# Reviewing antibody swaps against a Polyangiaceae DUF302 protein

The binder, an antibody Fv, covered a stretch of β-strands and adjoining loops on a DUF302 domain-containing protein from Polyangiaceae, where aromatic side chains lay among charged ones. All structures and binding effects here came from prediction and are presumably reasonable guesses, but none was measured.

Target sequence: MKEHNRLRIERLTARYARRIEETRPTAEAEFLREFDALRERVLRPQMEEFAGELRKAGHAPRLVFDEGHGRPSIELALGLREATATRNVVGFCVIRWTGYPLQVLAYLEVNPTPFDLDRFARPADVSPERVEQLLVEAIEQILVCNAP

Starting binder: VH: QVQLVQSGAEVKKPGSSVKVSCKASGGTFSNYAIGWVRQAPGQGLEWVGSVVPISGTANYARKFQGRVTITADKSSNIAYMELTSLRFEDTAVYYCARGLPPPDEDYQDINLTPLEVWGQGTTVTVSS VL: QSALTQPPSASGSPGQSVTISCTGTYNSKAFGDFVSWYQQHAGKVPKLMIFEVSKRPSGVPDRFSGSKSGNTASLTVSGLQAEDEADYYCSSISLAHPYIVFGGGTKLTVL

Structure prediction before any mutation:
Amino acid sequence: MKEHNRLRIERLTARYARRIEETRPTAEAEFLREFDALRERVLRPQMEEFAGELRKAGHAPRLVFDEGHGRPSIELALGLREATATRNVVGFCVIRWTGYPLQVLAYLEVNPTPFDLDRFARPADVSPERVEQLLVEAIEQILVCNAP
Amino acid sequence: QVQLVQSGAEVKKPGSSVKVSCKASGGTFSNYAIGWVRQAPGQGLEWVGSVVPISGTANYARKFQGRVTITADKSSNIAYMELTSLRFEDTAVYYCARGLPPPDEDYQDINLTPLEVWGQGTTVTVSS
Amino acid sequence: QSALTQPPSASGSPGQSVTISCTGTYNSKAFGDFVSWYQQHAGKVPKLMIFEVSKRPSGVPDRFSGSKSGNTASLTVSGLQAEDEADYYCSSISLAHPYIVFGGGTKLTVL
């Protein structure tokens, strides 16, 4: 059996299994409710705290919700002082990759390239401690990459 | 067995546009992703964007967003890449490539795969 | 500020093994389930050699192998032959803004 045909069978079987789960009316809705709870209880408060510290340093951070329509998300967008118009963000979103279950993705964009930082099978796997570490590391990279 | 045959070399002036075609021979685009990758002289590979012919869904590298349009005509098995507002640094060989078989027919979200079958390349030269 | 870093060159003698690295710019737990490797001989089109870290397309010899450890993917060419002299590019897929990224390339010289 050619390798690409084996991969196709594997993907089709995974899709079949996933569609059976998705015909259960509550599975995706439960994931999305869990993400909303994660966003409200953990992501937003921590991002607001970091935004406060960045404002004290003269930057213009802001929180952006639901970037990219149809993908629940929250981003901390850094407007760095003295930087030209560039996209510098750290965020969390729900991803749907065809053939795979829903996941939470932590990502960084430091112009011009986004980076996938971590993936979580469920919103509950996203601990406050992990969020703090991801935000610190992402902000550090944004500042380093934009330094003259 | 599938072969991708691209349109011929182009010489363009700065500020103009180019449209490169890519036709499947001995097979079809079907539900495969079609990617466009360029290579400037002496440089590495750079992804420009991709399209999925069944859905028409396209994704573009951020540096080309606003200047590139990638389309596919499923009935003719031809994909197109159009790049506008050409600059000297757009001088490159532009490849089309067909990805590995897609994981699912519902390519509404993420549909990028490694690029398996490559066209011969189209040299685009931007000069005055 | 490439997302993927490769050494610009590598070399080995016939029969030896050579490993080419591909390091994500950031230490990421999401790195690299979708790393691919492409071979490009001078004046030729690229050829897919490895996908999903370690899988080989049909027709690629098993002396080409791929692996990943932490934030670094590796292509190993064992039993080095003269025709392996080429440029090698790693590539990955970003899920955040779906696109394909390439490393800068490694020129492999067979001595």

Numbering runs sequentially along each chain. Each variant was built on and compared with the reference, the best design up to that point.

## Light-chain K29 to S, R56 to N

The light-chain swaps were K to S at position 29 and R to N at position 56. K29 had packed on target D118 and made a backbone hydrogen bond with L117; R56 had no steady contact. The prediction flagged the variant as probably looser than the reference. S29 hydrogen-bonded to D118, which perhaps did not make up for the lost backbone pairing.

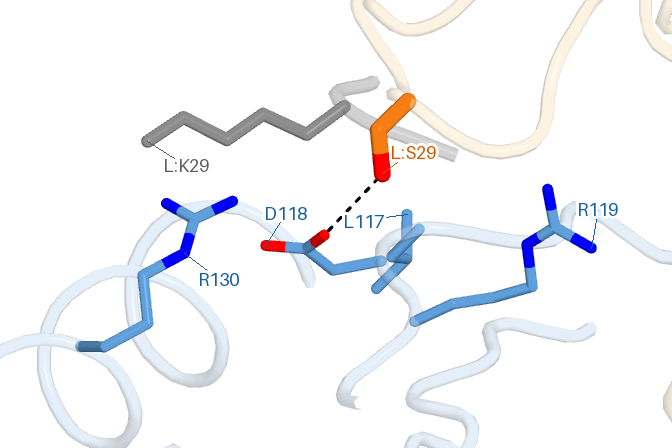
Light-chain K to S at position 29 near target L117, D118 and R130, with the old side chain gray, the new one orange and the target blue. In every panel, a dashed line is a polar contact in that particular model; only those that persist from model to model count as bonds in the text.

## Light-chain R56 to N, L95 to N

The same swap at 56 accompanied light-chain L to N at position 95. L95 had rested on target I95 and W97, its backbone bonding to R71 and D116. With these introduced, predicted binding weakened. The complex could not be modelled confidently, so a poor fit between polar asparagine and that hydrophobic patch remained conjecture.

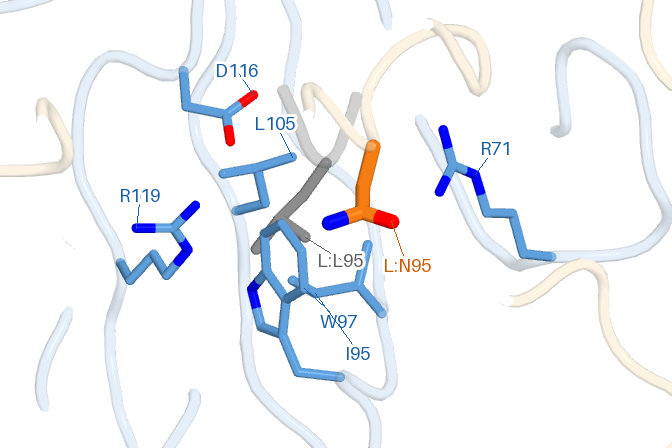
Light-chain L to N at position 95, with target I95, W97 and D116.

## Heavy-chain D104 to Y, E116 to W; light-chain R56 to W, P98 to V

The heavy chain took D to Y at position 104 and E to W at 116; the light chain took R to W at 56 and P to V at 98. Only D104 and P98 had even grazed the target. The computed outcome was a decline. Y104 reached target R15, R18 and G99, but light-chain S28 and L95 each lost a hydrogen bond, possibly outweighing that gain.

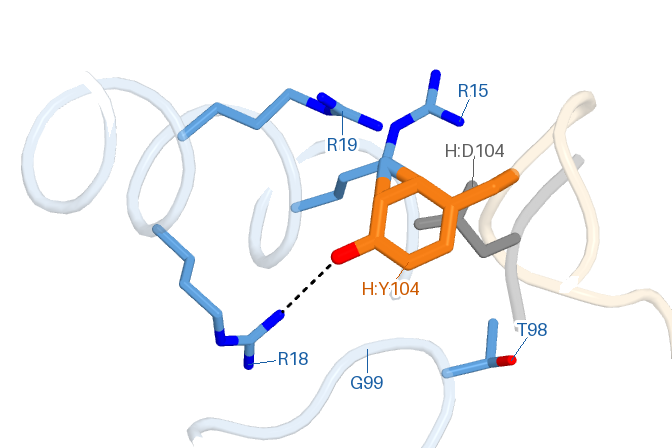
Heavy-chain D to Y at position 104, with target R15, R18 and G99.

## Heavy-chain I110 to Y; light-chain D33 to E, H97 to F

Heavy-chain I to Y at position 110 joined light-chain D to E at 33 and H to F at 97. The old residues had met target W97, R119 and P114, respectively. This variant was expected to bind about as well as the reference, and was not kept. E33 preserved the R119 salt bridge and F97 spread onto target Y107 and E109, while Y110 left W97. Gains and losses may have cancelled.

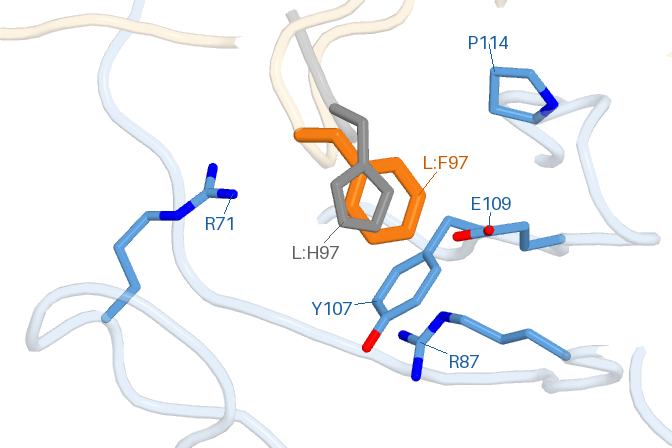
Light-chain H to F at position 97, with target Y107, E109 and P114.

## Heavy-chain I110 to Y; light-chain A30 to L, V35 to I

Heavy-chain I to Y at position 110 returned, with light-chain A to L at 30 and V to I at 35. A30 had touched target D116 and D118; V35 had no lasting partner. The variant was modelled as probably tighter, and became the reference. L30 lay along target D116 through R119, light-chain K29 gained a salt bridge to D118, and Y110 packed on target R96. Leucine plausibly filled space that alanine had left open, though its effect was not isolated.

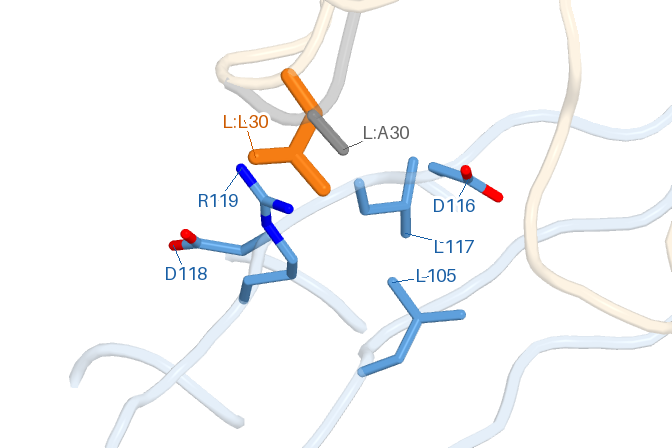
Light-chain A to L at position 30, with target D116 through R119.

## Heavy-chain P102 to V; light-chain D33 to E, S94 to F, H97 to F

Heavy-chain P to V at position 102 came with light-chain D to E at 33, S to F at 94 and H to F at 97. P102 had brushed target R8, and D33 had paired with R119. S94 had hydrogen-bonded to target D116, and H97 now bonded to E67, R87 and E109. Together the swaps gave a tighter predicted binder, and all were carried forward. F94 covered target P114 through D116, F97 packed on Y107 and E109, and E33 kept its salt bridge. Burying surface under aromatic rings may have repaid the lost hydrogen bonds.

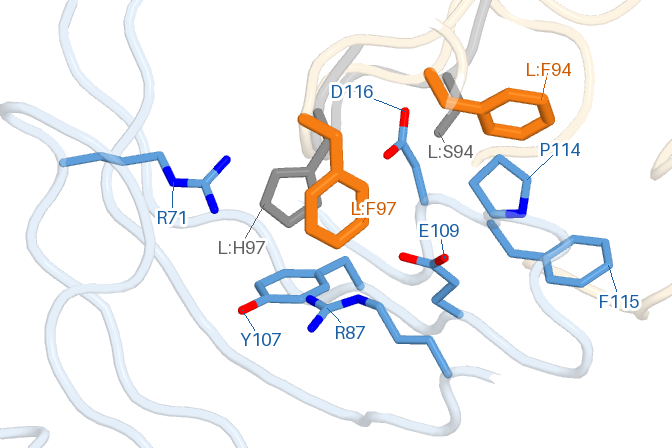
Light-chain S to F at position 94 and H to F at 97, with target Y107, E109 and P114 through D116.

## Heavy-chain N111 to Y; light-chain F94 to W, L95 to F

The swaps were heavy-chain N to Y at position 111 and light-chain F to W at 94 and L to F at 95. N111 had hydrogen-bonded to target T98, F94 had covered P114 through D116, and L95 had met I95 and W97. The modelled result was a steep decline. Y111 lost the T98 bonds and F95 left target I95, although W94 bonded to the P114 backbone. The larger rings may have crowded these sites.

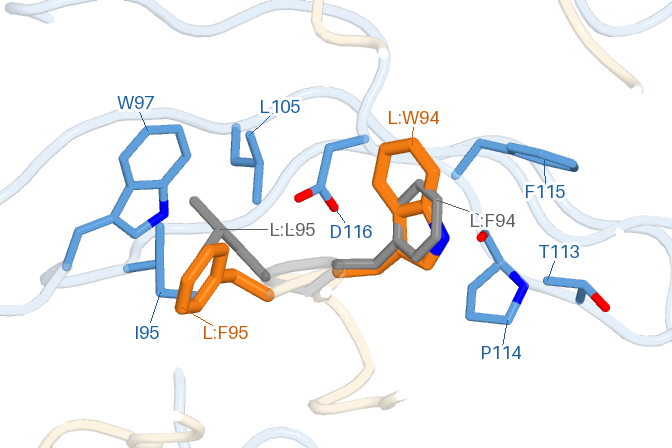
Light-chain F to W at position 94 and L to F at 95, with target I95, W97 and P114 through D116.

## Heavy-chain L112 to D; light-chain L30 to F, F94 to W

Heavy-chain L to D at position 112 accompanied light-chain L to F at 30 and F to W at 94. L112 had skimmed target W97, while L30 and F94 had together spanned P114 through R119. The variant was expected to bind far less avidly. F30 kept the leucine's partners, but W94 left target D116 and light-chain Y26 left L108. Tryptophan at 94 had now featured in two large predicted losses, suggesting limited room.

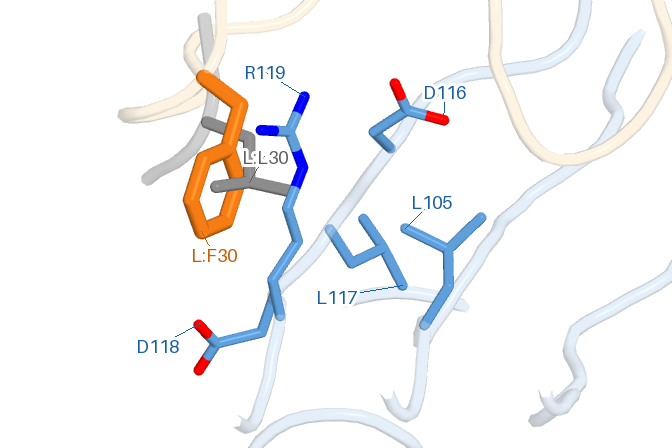
Light-chain L to F at position 30, with target D116 through R119.

## Heavy-chain E105 to L; light-chain L30 to K

Heavy-chain E to L at position 105 was paired with light-chain L to K at 30. E105 had formed a salt bridge with target R15, and L30 had lined D116 through R119. The variant was computed to be probably looser than the reference. The bridge vanished, and K30 retained only D118 and R119. Either loss could have mattered, as could a positive charge beside R119.

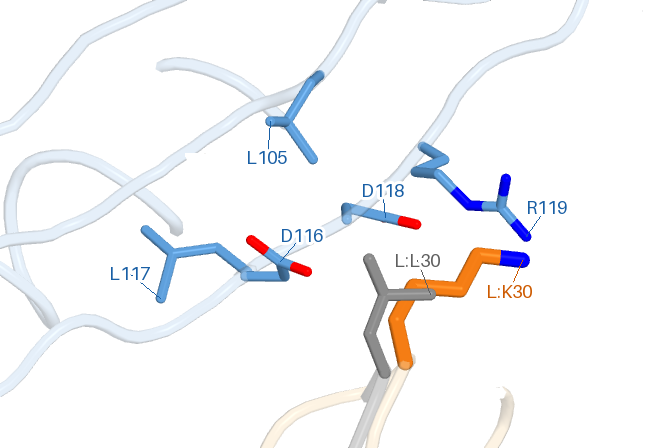
Light-chain L to K at position 30, with target D116 through R119.

## Heavy-chain E105 to Q; light-chain L30 to A, E52 to K

Heavy-chain E to Q at position 105 joined light-chain L to A at 30 and E to K at 52. E105 and L30 had held the contacts just described; E52 had made no steady one. Once these were in, the binder became weaker in the model. Neutral Q105 lost target R15, A30 lost R119, and light-chain K29 gave up its D118 salt bridge. Leucine may have helped position that neighboring lysine.

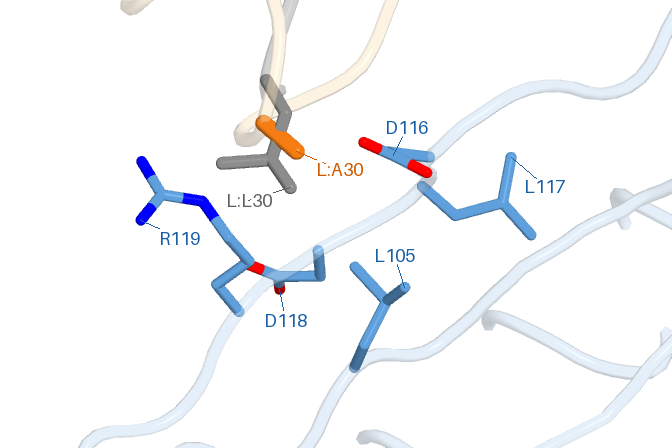
Light-chain L to A at position 30, with target D116 through R119.

## Heavy-chain L100 to Y; light-chain V101 to R

The swaps were heavy-chain L to Y at position 100, which had no steady contact, and light-chain V to R at 101, which had touched target P114. The predicted outcome was a decline. R101 still met P114, and light-chain A3 slipped off target F115, but these small shifts explained little.

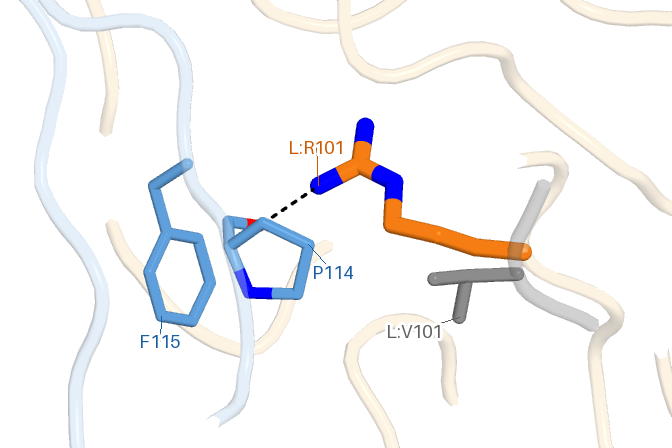
Light-chain V to R at position 101, with target P114 and F115.

## Heavy-chain I34 to V; light-chain L30 to A, L95 to F, F97 to H

Heavy-chain I to V at position 34, away from the interface, came with light-chain L to A at 30, L to F at 95 and F to H at 97. L30 had lined target D116 through R119, L95 had met I95 and W97, and F97 had covered Y107 and E109. The variant was predicted to bind less avidly than the reference. F95 kept its partners, but H97 left Y107, and the light-chain K29 salt bridge again disappeared. Reduced packing at 30 and 97 was a plausible cause.

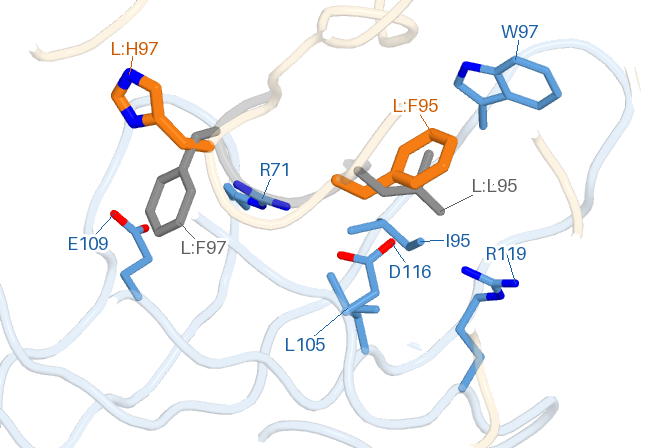
Light-chain L to F at position 95 and F to H at 97, with target I95, W97, E109 and D116.

## Heavy-chain D104 to Q, D109 to E

The heavy chain took D to Q at position 104, by now out of steady contact, and D to E at 109, which had formed a salt bridge with target R96. The prediction rated the variant probably tighter, and it became the reference. Q104 stayed clear of the target, while E109 bridged to R71 and still packed on R96. Glutamate's extra methylene likely supplied the reach, although Q104 could have contributed indirectly.

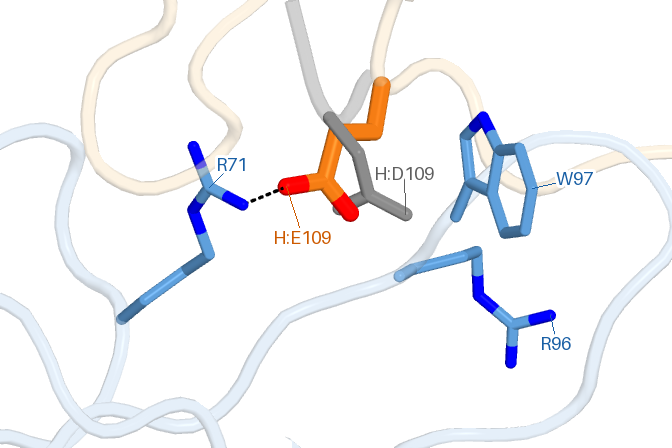
Heavy-chain D to E at position 109, with target R71 and R96.

## Light-chain Y26 to M, Y99 to P

The light-chain swaps were Y to M at position 26 and Y to P at 99. Y26 had nestled among target L108, F115, L117 and Q141; Y99 had touched E109 and P114. With both introduced, predicted binding became much weaker. M26 kept the same neighbors, while P99 lost E109. Flexible methionine may have filled the site less well, or proline may have distorted its loop.

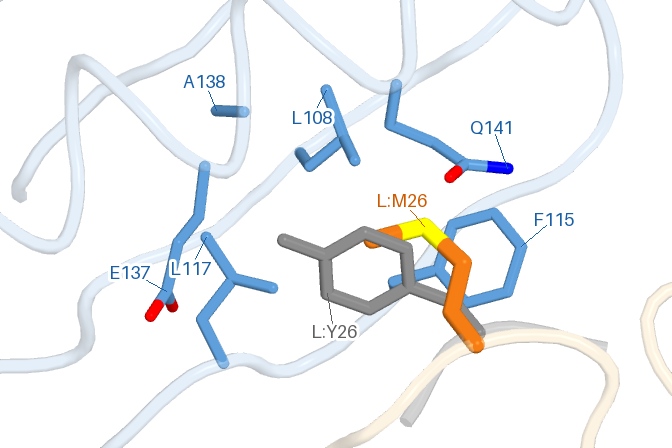
Light-chain Y to M at position 26, with target L108, F115, L117 and Q141.

## Light-chain Y26 to W, F34 to Y

Light-chain Y to W at position 26, in that same site, accompanied F to Y at 34, which had packed on target W97. The computed outcome was a sharp decline. W26 added target E137 and Y34 hydrogen-bonded to W97, yet heavy-chain N111 lost its hold on T98. The bulkier residues may have shifted the fit, though the contacts did not explain so large a drop.

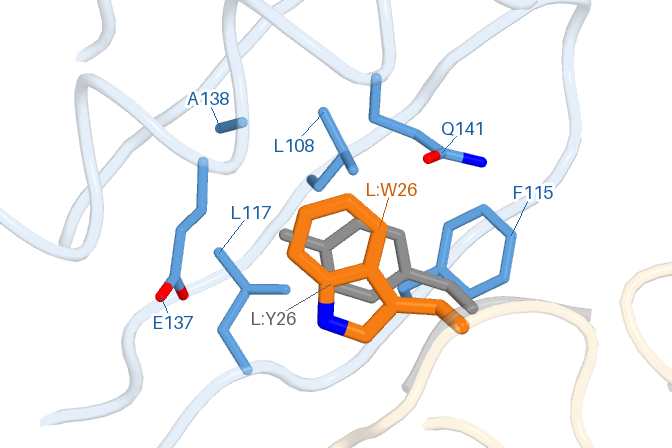
Light-chain Y to W at position 26, with target L108, F115, E137 and Q141.

## The final design and what the target favored

The best design was the variant that introduced heavy-chain Q104 and E109. It also carried heavy-chain V102 and Y110 and light-chain L30, E33, I35, F94 and F97. It was predicted to bind far better than the start, with a confidently modelled interface.

Final binder: VH: QVQLVQSGAEVKKPGSSVKVSCKASGGTFSNYAIGWVRQAPGQGLEWVGSVVPISGTANYARKFQGRVTITADKSSNIAYMELTSLRFEDTAVYYCARGLPVPQEDYQEYNLTPLEVWGQGTTVTVSS VL: QSALTQPPSASGSPGQSVTISCTGTYNSKLFGEFISWYQQHAGKVPKLMIFEVSKRPSGVPDRFSGSKSGNTASLTVSGLQAEDEADYYCSSIFLAFPYIVFGGGTKLTVL

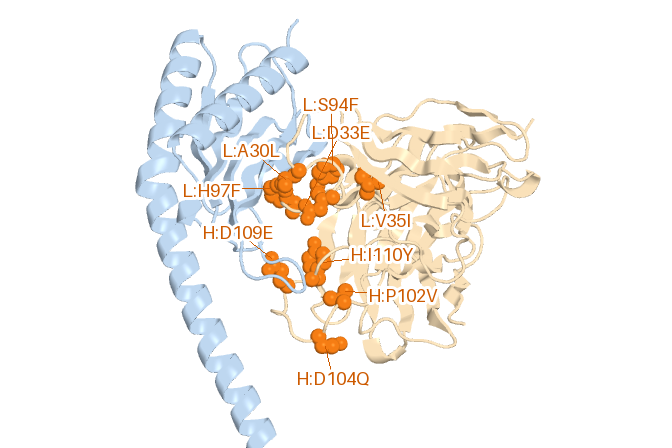
The final complex, with the target pale blue, the binder pale orange and changed side chains as orange spheres.

The predictions favored a closely fitted, largely hydrophobic light-chain surface: L30 along target D116 through R119, F94 over P114 and F115, L95 against I95 and W97, F97 on Y107, and Y26 between L108 and F115. Around it they favored complementary polar partners, with light-chain K29 facing target D118, light-chain E33 facing R119, heavy-chain E109 facing R71 and heavy-chain N111 bonding to T98.

They disfavored variants with light-chain tryptophan at 26 or 94, methionine at 26, proline at 99, asparagine or phenylalanine at 95, or a replacement for L30, along with those removing the charge of heavy-chain E105. Every swap came in company, so these preferences remained inferences. Overall, the predictions favored side chains sized to their sites over added bulk.